The target was a DUF6848 domain-containing protein, possibly only one domain of it.

Target sequence: MSEVKTQAAKETNKEGLAESYKAKYGKVYRVVVTLEPDDSTSIQNEYFFKKPPVASYDRYIKTTAQSASKALKTFVLDNVVEEQYSKLSDDLEEYPALAISLGEKLLAMLGLSKDVNLRQL

Starting nanobody, numbered sequentially along the chain: QVQLVESGGGLVRTGGSLRLSCAASGSISGMLLFKWYRQAPGLQREWIATILNNRLKGYASSVEGRFTGSRENEETVYLYLNNLEPEDTAVYYCEVFIIRSLKEYWGQGTQVTVSS

Predicted starting complex, target first:
């Protein structure tokens, strides 16, 4: 009884979180970013994104008419899993370049989805 | 360090078609976002299209359905102008925005003239 409880608790920390996101959102994209708060410190942050709906892409493109960088920030915030919205919002204020890193990677994952469309390569 | 060259402008009759191209060259790193603008004499410059790739692109309502953008490769986009009207007469400009550096570059423009 205690042995099973201990093992279940240990596996729930990370695997259960990813499973719960998949259950709630369906297809989920995991992005890991390295942040450098100062010259000697390197931190890795992990974000999970929903599959952006068609409307989210349309909004991104239309917003670029005014500002490409603002469009990118809005795009990443609109598509991060709900549980991480506050975290990402705070991180974007502390690390403004994070919107560039996450946005570029998230948009590149659409290209990867097209590449996975066929079994060739 | 990035140069843009637009081409493909010219004189066409109402209802005609043109293909504009924009080629970026130089030291480029990261993702490029291409935009098309136009400016008629005495008017302000008007955004007409944004092209990130062939899946992510959009148009101003004034040209939607008549103009189509496409991305040929990492450095080159086209704008197909169909069913041209005299009010489409303008200098057409390409702009590239380098997402990684937040830098934007503009081409010299290419003239499109639509005669009745």
């Amino acid at each position: 009884m205690s042995e099973v409880k201990t093992q279940a608790a240990k596996e729930t920390n990370k695997e259960g979180l990813a499973e719960s996101y998949k259950a709630k959102y369906g297809k989920v994209y995991r992005v890991v970013v390295t942040l450098e708060p100062d010259d000697s410190t390197s931190i890795q942050n992990e974000y999970f994104f929903k599959k952006p709906p068609v409307a989210s892409y349309d909004r991104y493109i239309k917003t670029t008419a005014q500002s490409a960088s603002k469009a990118l920030k809005t795009f990443v915030l609109d598509n991060v899993v709900e549980e991480q919205y506050s975290k990402l919002s705070d991180d974007l204020e502390e690390y403004p370049a994070l919107a560039i890193s996450l946005g570029e990677k998230l948009l590149a994952m659409l290209g990867l989805s097209k590449d996975v469309n066929l079994r060739q390569l | 360090q990035v140069q843009l060259v637009e081409s493909g402008g010219g004189l066409v009759r109402t209802g005609g078609s043109l293909r504009l191209s924009c080629a970026a060259s130089g030291s480029i790193s990261g993702m490029l976002l291409f935009k098309w603008y136009r400016q008629a004499p005495g008017l302000q410059r008007e955004w007409i299209a944004t092209i990130l790739n062939n899946r992510l692109k959009g148009y101003a309502s004034s040209v939607e359905g008549r103009f189509t953008g496409s991305r040929e490769n990492e450095e080159t986009v086209y704008l197909y102008l169909n069913n041209l009207e005299p009010e489409d007469t303008a200098v057409y400009y390409c702009e590239v925005f380098i997402i990684r550096s937040l830098k934007e570059y503009w081409g010299q423009g290419t003239q499109v003239t639509v005669s009745s």

Every structure and outcome here was computed, and none was measured in a laboratory.

## Variant 1: I99F

The edit I99F enlarged a CDR3 residue that rested against the target's L72. The binder bearing it was predicted to outperform the starting design and became the current lead. F99 kept L72 and also reached the target's E104 and L107, although the binder's R100 lost its salt bridge to E104. The broader aromatic ring probably covered more of this largely nonpolar helical surface.

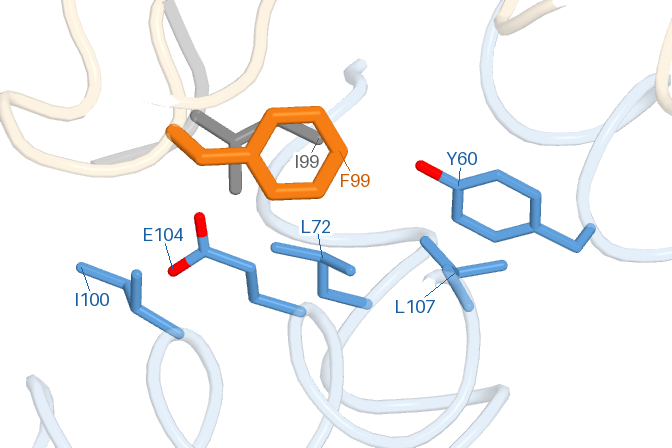
I99F near the target's L72, E104 and L107, with the old side chain gray, the new one orange and target residues blue. The close-ups each come from a single predicted structure, whose polar contacts are dashed; the text goes by what most predictions agree on, which may be fewer bonds.

## Variant 2: T50K, F97L, F99Y

In CDR2, T50 touched the target's I61 and T64 and hydrogen-bonded to T64. In CDR3, F97 lay against A68 and S69, and F99 against L72, E104 and L107. Together, T50K, F97L and F99Y were predicted to destabilize the complex severely. No reliable pose emerged. Burying a long, charged lysine may have been costly, but the edits could not be judged separately.

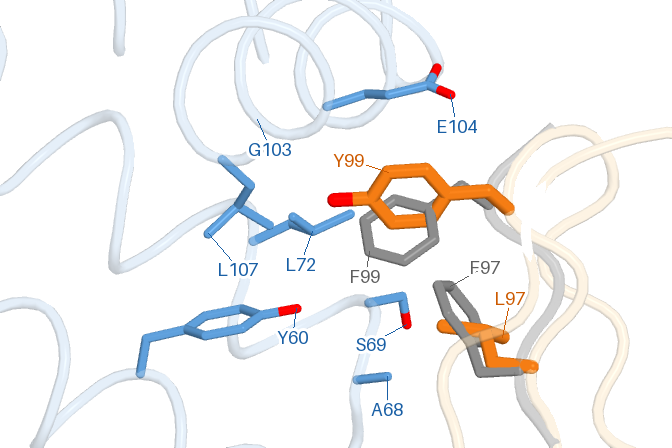
F99Y and F97L laid onto the earlier design's pose, near the target's A68, S69, L72 and L107.

## Variant 3: L33I, R55Y, F99L

L33 in CDR1 touched the target's Y60, R55 in CDR2 had no consistent partner, and F99 covered L72, E104 and L107. With L33I, R55Y and F99L introduced, binding was predicted to weaken. The binder's placement was uncertain. Leucine may have given up the coverage that the ring at 99 provided, though either accompanying edit could have contributed.

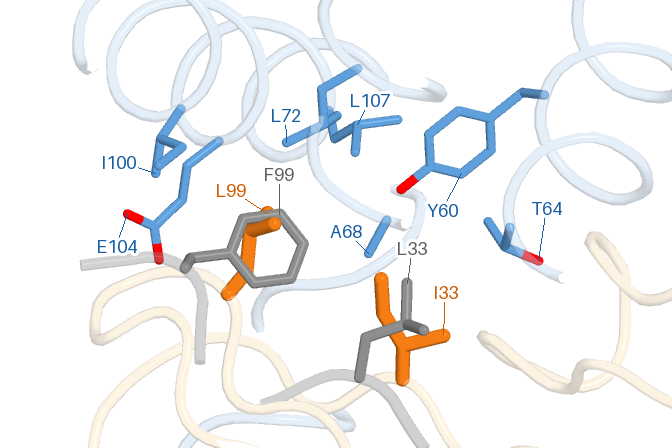
F99L and L33I with the target's Y60, T64, L72 and L107.

## Variant 4: G58N

G58N added a polar side chain in CDR2, where glycine only grazed the target's I61. The complex was predicted to form far less readily, and no dependable pose was found. Since this edit stood alone, the loss belonged to position 58. Glycine may have left needed room beside the target helix, or allowed a backbone shape that asparagine disturbed.

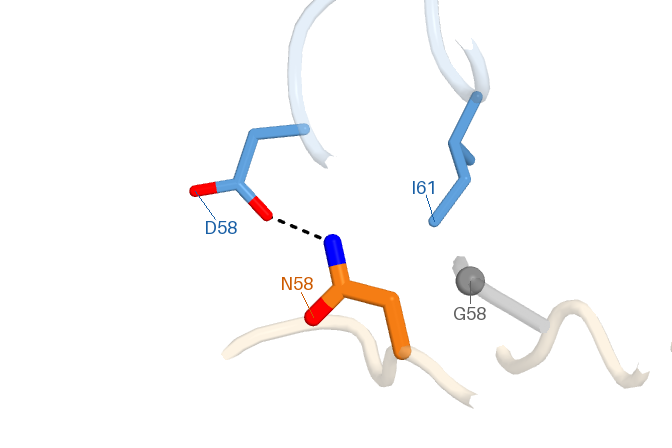
G58N beside the target's D58 and I61.

## Variant 5: R55K, L56F, F97P

R55 lacked a regular partner, its CDR2 neighbor L56 touched the target's Y57, I61 and L110, and F97 touched A68 and S69. The combination of R55K, L56F and F97P disfavored predicted binding.

The binder shifted. K55 met the target's K114, F56 lay against Y57, Y60, I61 and L107, and P97 kept only A68. Contacts also changed elsewhere: F99 gained the target's A68 and I100 but lost L107, and L33 left Y60. Proline may have distorted CDR3, but the rearrangement obscured any single cause.

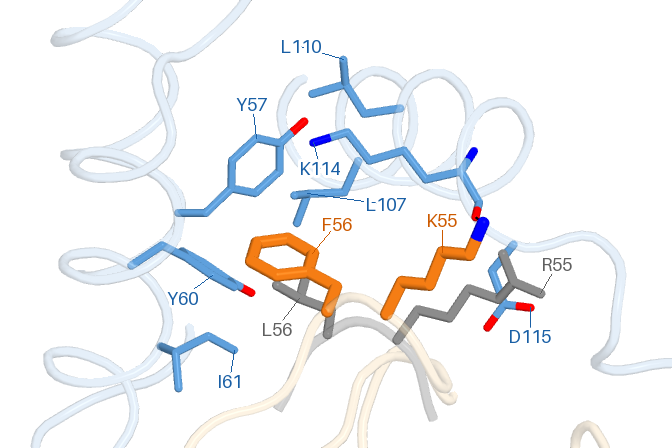
L56F and R55K among the target's Y57, Y60, I61, L107 and K114.

## Variant 6: R55S, Y59M, F99L

R55 had no lasting contact, Y59 in CDR2 brushed the target's K62, and F99 spanned L72, E104 and L107. The binder bearing R55S, Y59M and F99L fell far below the current lead in the prediction. It had no trustworthy pose. This second setback involving F99L was consistent with a preference for phenylalanine, although the edit again had company.

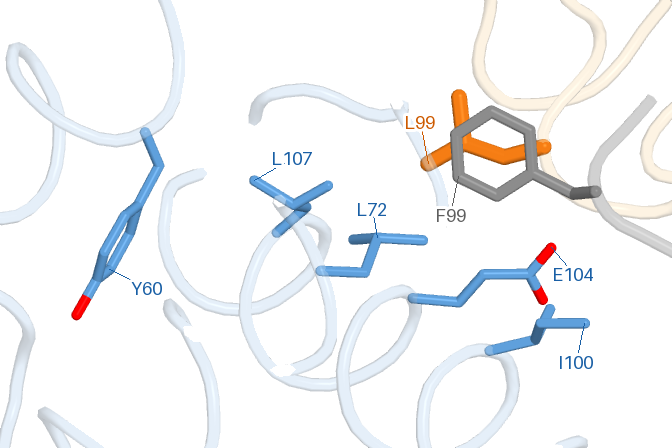
F99L near the target's L72, I100, E104 and L107.

## Variant 7: L33I, T50N, R55V

L33 rested on the target's Y60, T50 touched I61 and hydrogen-bonded to T64, and R55 made no stable contact. The computed outcome of L33I, T50N and R55V was a strongly destabilized complex. The pose was unresolved. Asparagine can form hydrogen bonds, but its longer reach may have fitted poorly beside T64, and the β-branched residues at 33 and 55 were also possible causes.

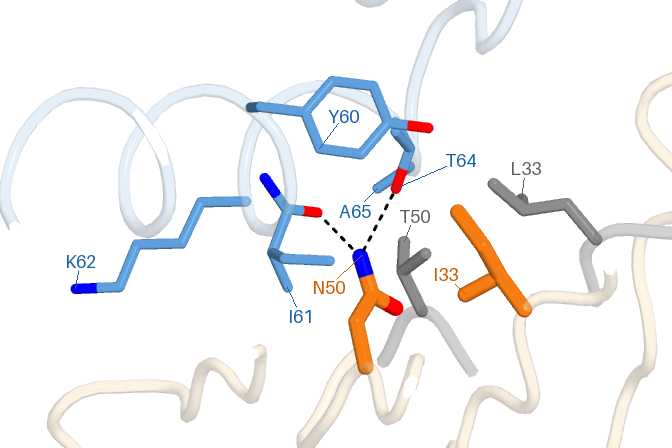
T50N and L33I near the target's Y60, I61 and T64.

## Variant 8: L102F

L102F placed a ring in CDR3 where leucine touched the target's I100. With this edit, binding was expected to stay about the same, and the current lead was retained. F102 kept I100 and added the target's S69. The position apparently accepted either hydrophobic side chain, and the extra contact brought no evident benefit.

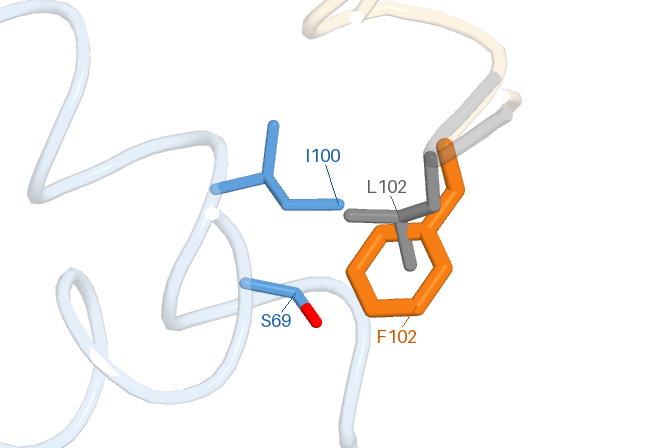
L102F with the target's S69 and I100.

## Variant 9: R100S

R100S removed a positive charge from CDR3, where arginine had held no steady contact since variant 1. The complex was predicted to form about as readily as before, and the edit was not kept. S100 only skimmed the target's I100. With its salt bridge already absent, the arginine probably had little to lose.

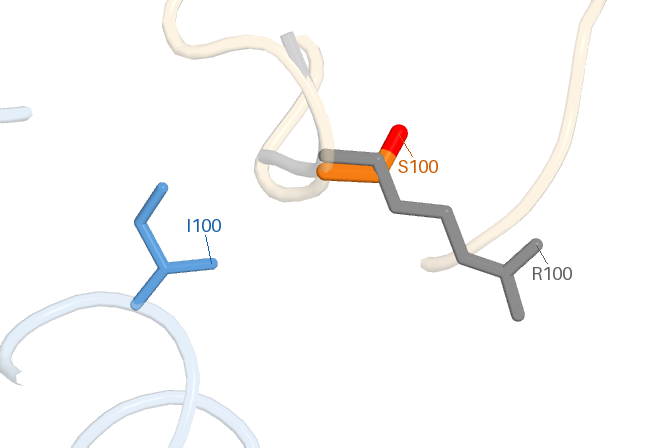
R100S beside the target's I100.

## Variant 10: R55K, L56I, F97L

R55 had no settled partner, L56 lay against the target's Y57, I61 and L110, and F97 against A68 and S69. Together, R55K, L56I and F97L strongly disfavored modelled binding. No convincing pose remained. Each edit preserved charge or hydrophobicity, which suggested that shape mattered at one or more of these positions.

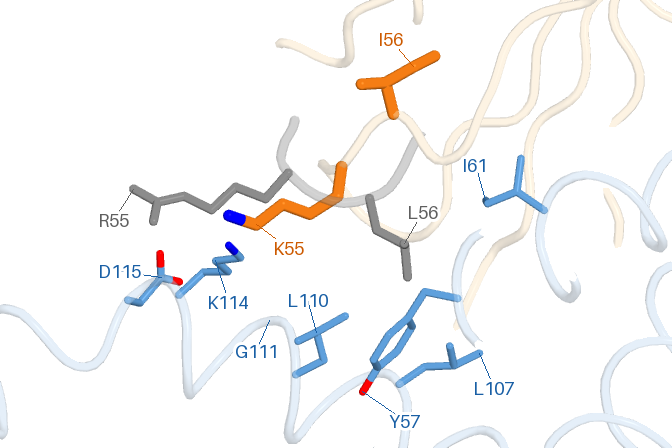
R55K and L56I laid onto the earlier design's pose, near the target's Y57, I61, L110 and K114.

## Variant 11: L52I, N53S, K103G

In CDR2, L52 touched the target's L107 and N53 grazed G111, while K103 in CDR3 had no persistent contact. The binder bearing L52I, N53S and K103G was predicted to outperform the current lead by a wide margin, and replaced it.

The pose shifted. I52 lay against the target's Y60, S53 hydrogen-bonded to the backbone of L112, and G103 remained without a partner. The binder's M31 gained L107, L33 moved from Y60 to T64 and A68, and F99 lost E104 and L107. A short hydroxyl side chain may have let CDR2 settle against the target loop, but no edit could be credited alone.

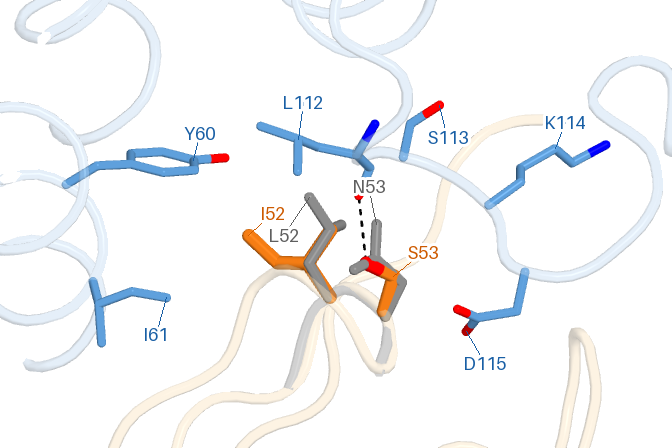
N53S and L52I, with the old binder laid onto the new pose, near the target's Y60, L112 and S113.

## Variant 12: G58Y

G58Y put a large ring where glycine still barely reached the target's I61. The edit was predicted to destabilize the complex greatly, and left no credible pose. Both asparagine and tyrosine had now fared badly here as single edits, suggesting a need for glycine's small size or backbone freedom.

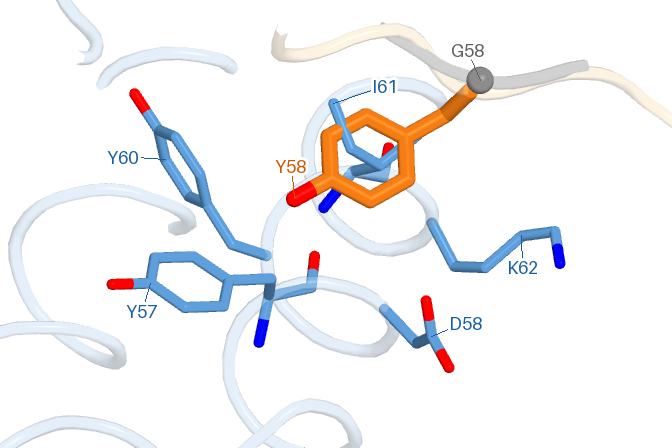
G58Y laid onto the earlier design's pose, beside the target's Y57, D58, I61 and K62.

## Variant 13: G30M, R55Y, F97W

G30 in CDR1 had no regular contact, R55 now rested on the target's L112, and F97 touched A68. On introducing G30M, R55Y and F97W, predicted binding weakened sharply.

M30 grazed the target's E104, Y55 met V116, and W97 spread over A68, S69, L72 and I100. Meanwhile, the binder's M31 lost E104 and L107, and L33 lost T64. The added bulk may have pried CDR1 away, outweighing the tryptophan's wider reach.

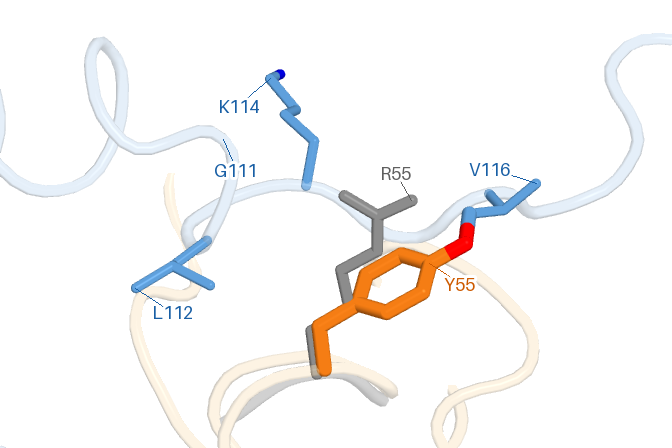
R55Y near the target's G111, L112, K114 and V116.

## Variant 14: G30F, N54P, R100S

G30 had no steady partner, N54 in CDR2 hydrogen-bonded to the target's D115, and R100 again formed a salt bridge with E104. After G30F, N54P and R100S, the complex was expected to form much less readily.

Neither F30 nor P54 held a contact, and S100 merely brushed the target's I100 and E104. Proline lacks both a backbone NH and a polar side chain, which plausibly explained the loss of D115. R100S had been neutral in variant 9, but here it removed a salt bridge and could have shared responsibility, as could G30F.

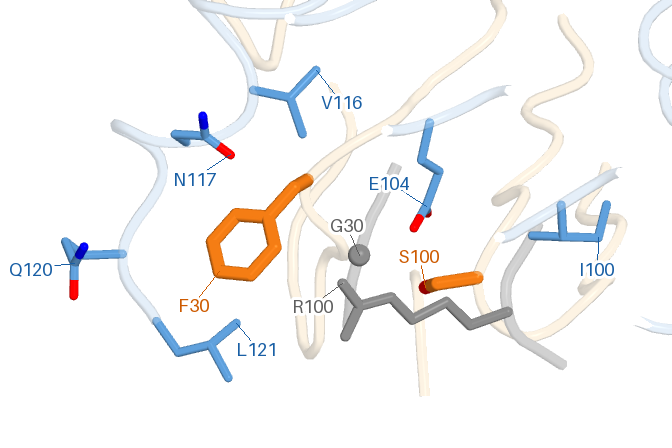
R100S and G30F with the target's I100, E104, V116 and N117.

## Variant 15: T50S

T50S removed a methyl group from the residue that touched the target's I61 and T64 and hydrogen-bonded to T64. Its predicted influence on binding was neutral, and threonine was retained. S50 kept I61 and the hydrogen bond. Nearby, the binder's W47 lost I61, while M31 and I52 gained the target's S113 and L56 gained L107. A small hydroxyl-bearing residue seemed sufficient.

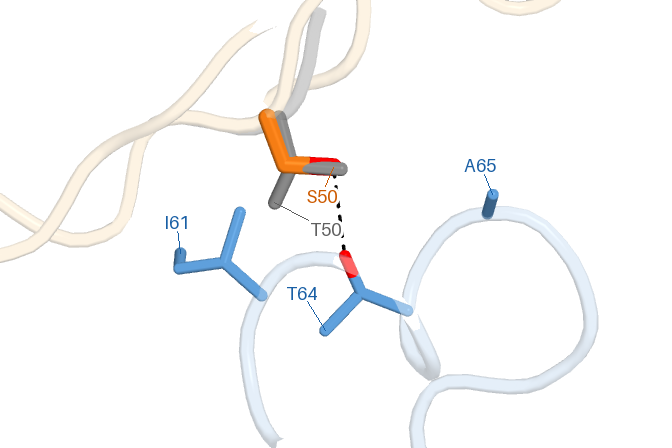
T50S beside the target's I61, T64 and A65.

## Variant 16: I52Q

I52Q put an amide in place of the hydrophobic side chain resting on the target's Y60. The binder bearing it surpassed the current lead in the prediction and took its place. Q52 stayed against Y60 and also hydrogen-bonded to it, while the binder's M31 gained L72. Glutamine probably suited tyrosine's mixed character, offering methylene groups for packing and an amide for polar pairing.

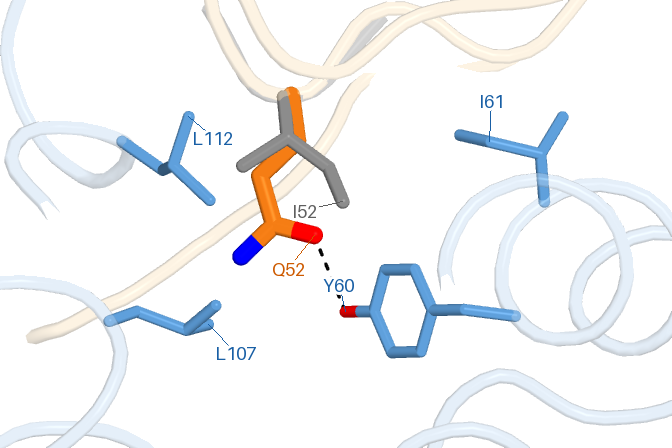
I52Q among the target's Y60, I61, L107 and L112.

## Variant 17: M31K, L56F, Y59Q

M31 touched the target's L72, E104 and L107, with a backbone hydrogen bond to E104. L56 nestled among Y60, I61, L107 and L112, and Y59 made a backbone hydrogen bond with K62. M31K, L56F and Y59Q together were predicted to destabilize the complex heavily. The binder could not be placed reliably. Despite the nearby E104, lysine may have been ill suited to the leucines around position 31, and a ring may have crowded position 56, but neither idea was tested alone.

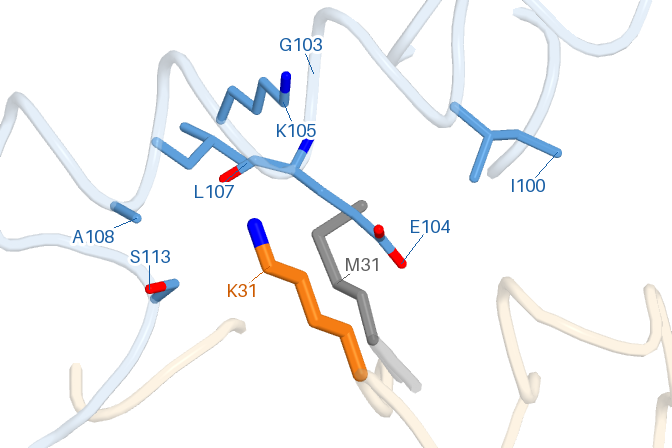
M31K laid onto the earlier design's pose, near the target's I100, E104, L107 and A108.

## The final design and the target's preferences

Variant 16 was the best overall, carrying L52Q, N53S, I99F and K103G relative to the start. It was predicted to bind far better than the starting nanobody, with a confidently modelled interface.

Final sequence: QVQLVESGGGLVRTGGSLRLSCAASGSISGMLLFKWYRQAPGLQREWIATIQSNRLKGYASSVEGRFTGSRENEETVYLYLNNLEPEDTAVYYCEVFIFRSLGEYWGQGTQVTVSS

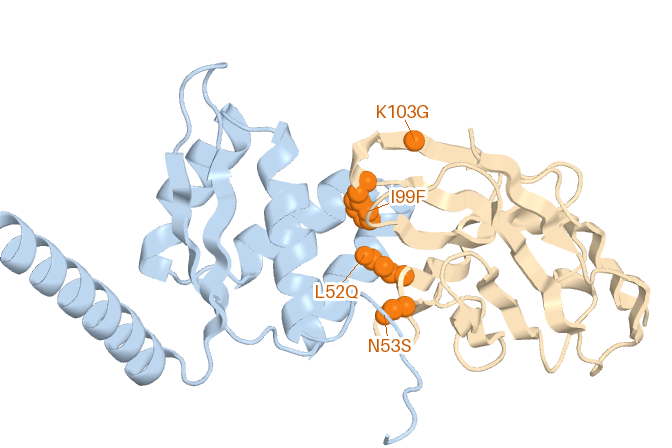
The whole final complex, with the target pale blue, the binder pale orange and side chains that differ from the start as orange spheres.

The predictions favored hydrophobic coverage of the target's helices. The binder's F99 lay over A68, L72 and I100, M31 over L72 and L107, L33 and F97 against A68, and L56 among Y60, I61, L107 and L112. The framework's W47 covered I61, K62 and A65. Among these, only the ring at 99 was supported by a single edit.

Around that surface, the predictions favored well-placed polar groups: glutamine at binder position 52 for the target's Y60, and threonine or serine at 50 for T64, whose backbone also bonded to the binder's K35. The binder's S53, N54 and R55 hydrogen-bonded to the target loop at L112, D115 and G111, respectively. Its R100 paired with E104, though the value of that bridge was never isolated.

The clearest thing to avoid was replacing the binder's G58. Variants with bulk at 30, proline at 54, lysine at 31 or 50, or substitutions at 56 or 97 also had poorer predicted binding, always alongside other edits. Larger side chains did not reliably help, and the predictions favored those that fitted without displacing their neighbors.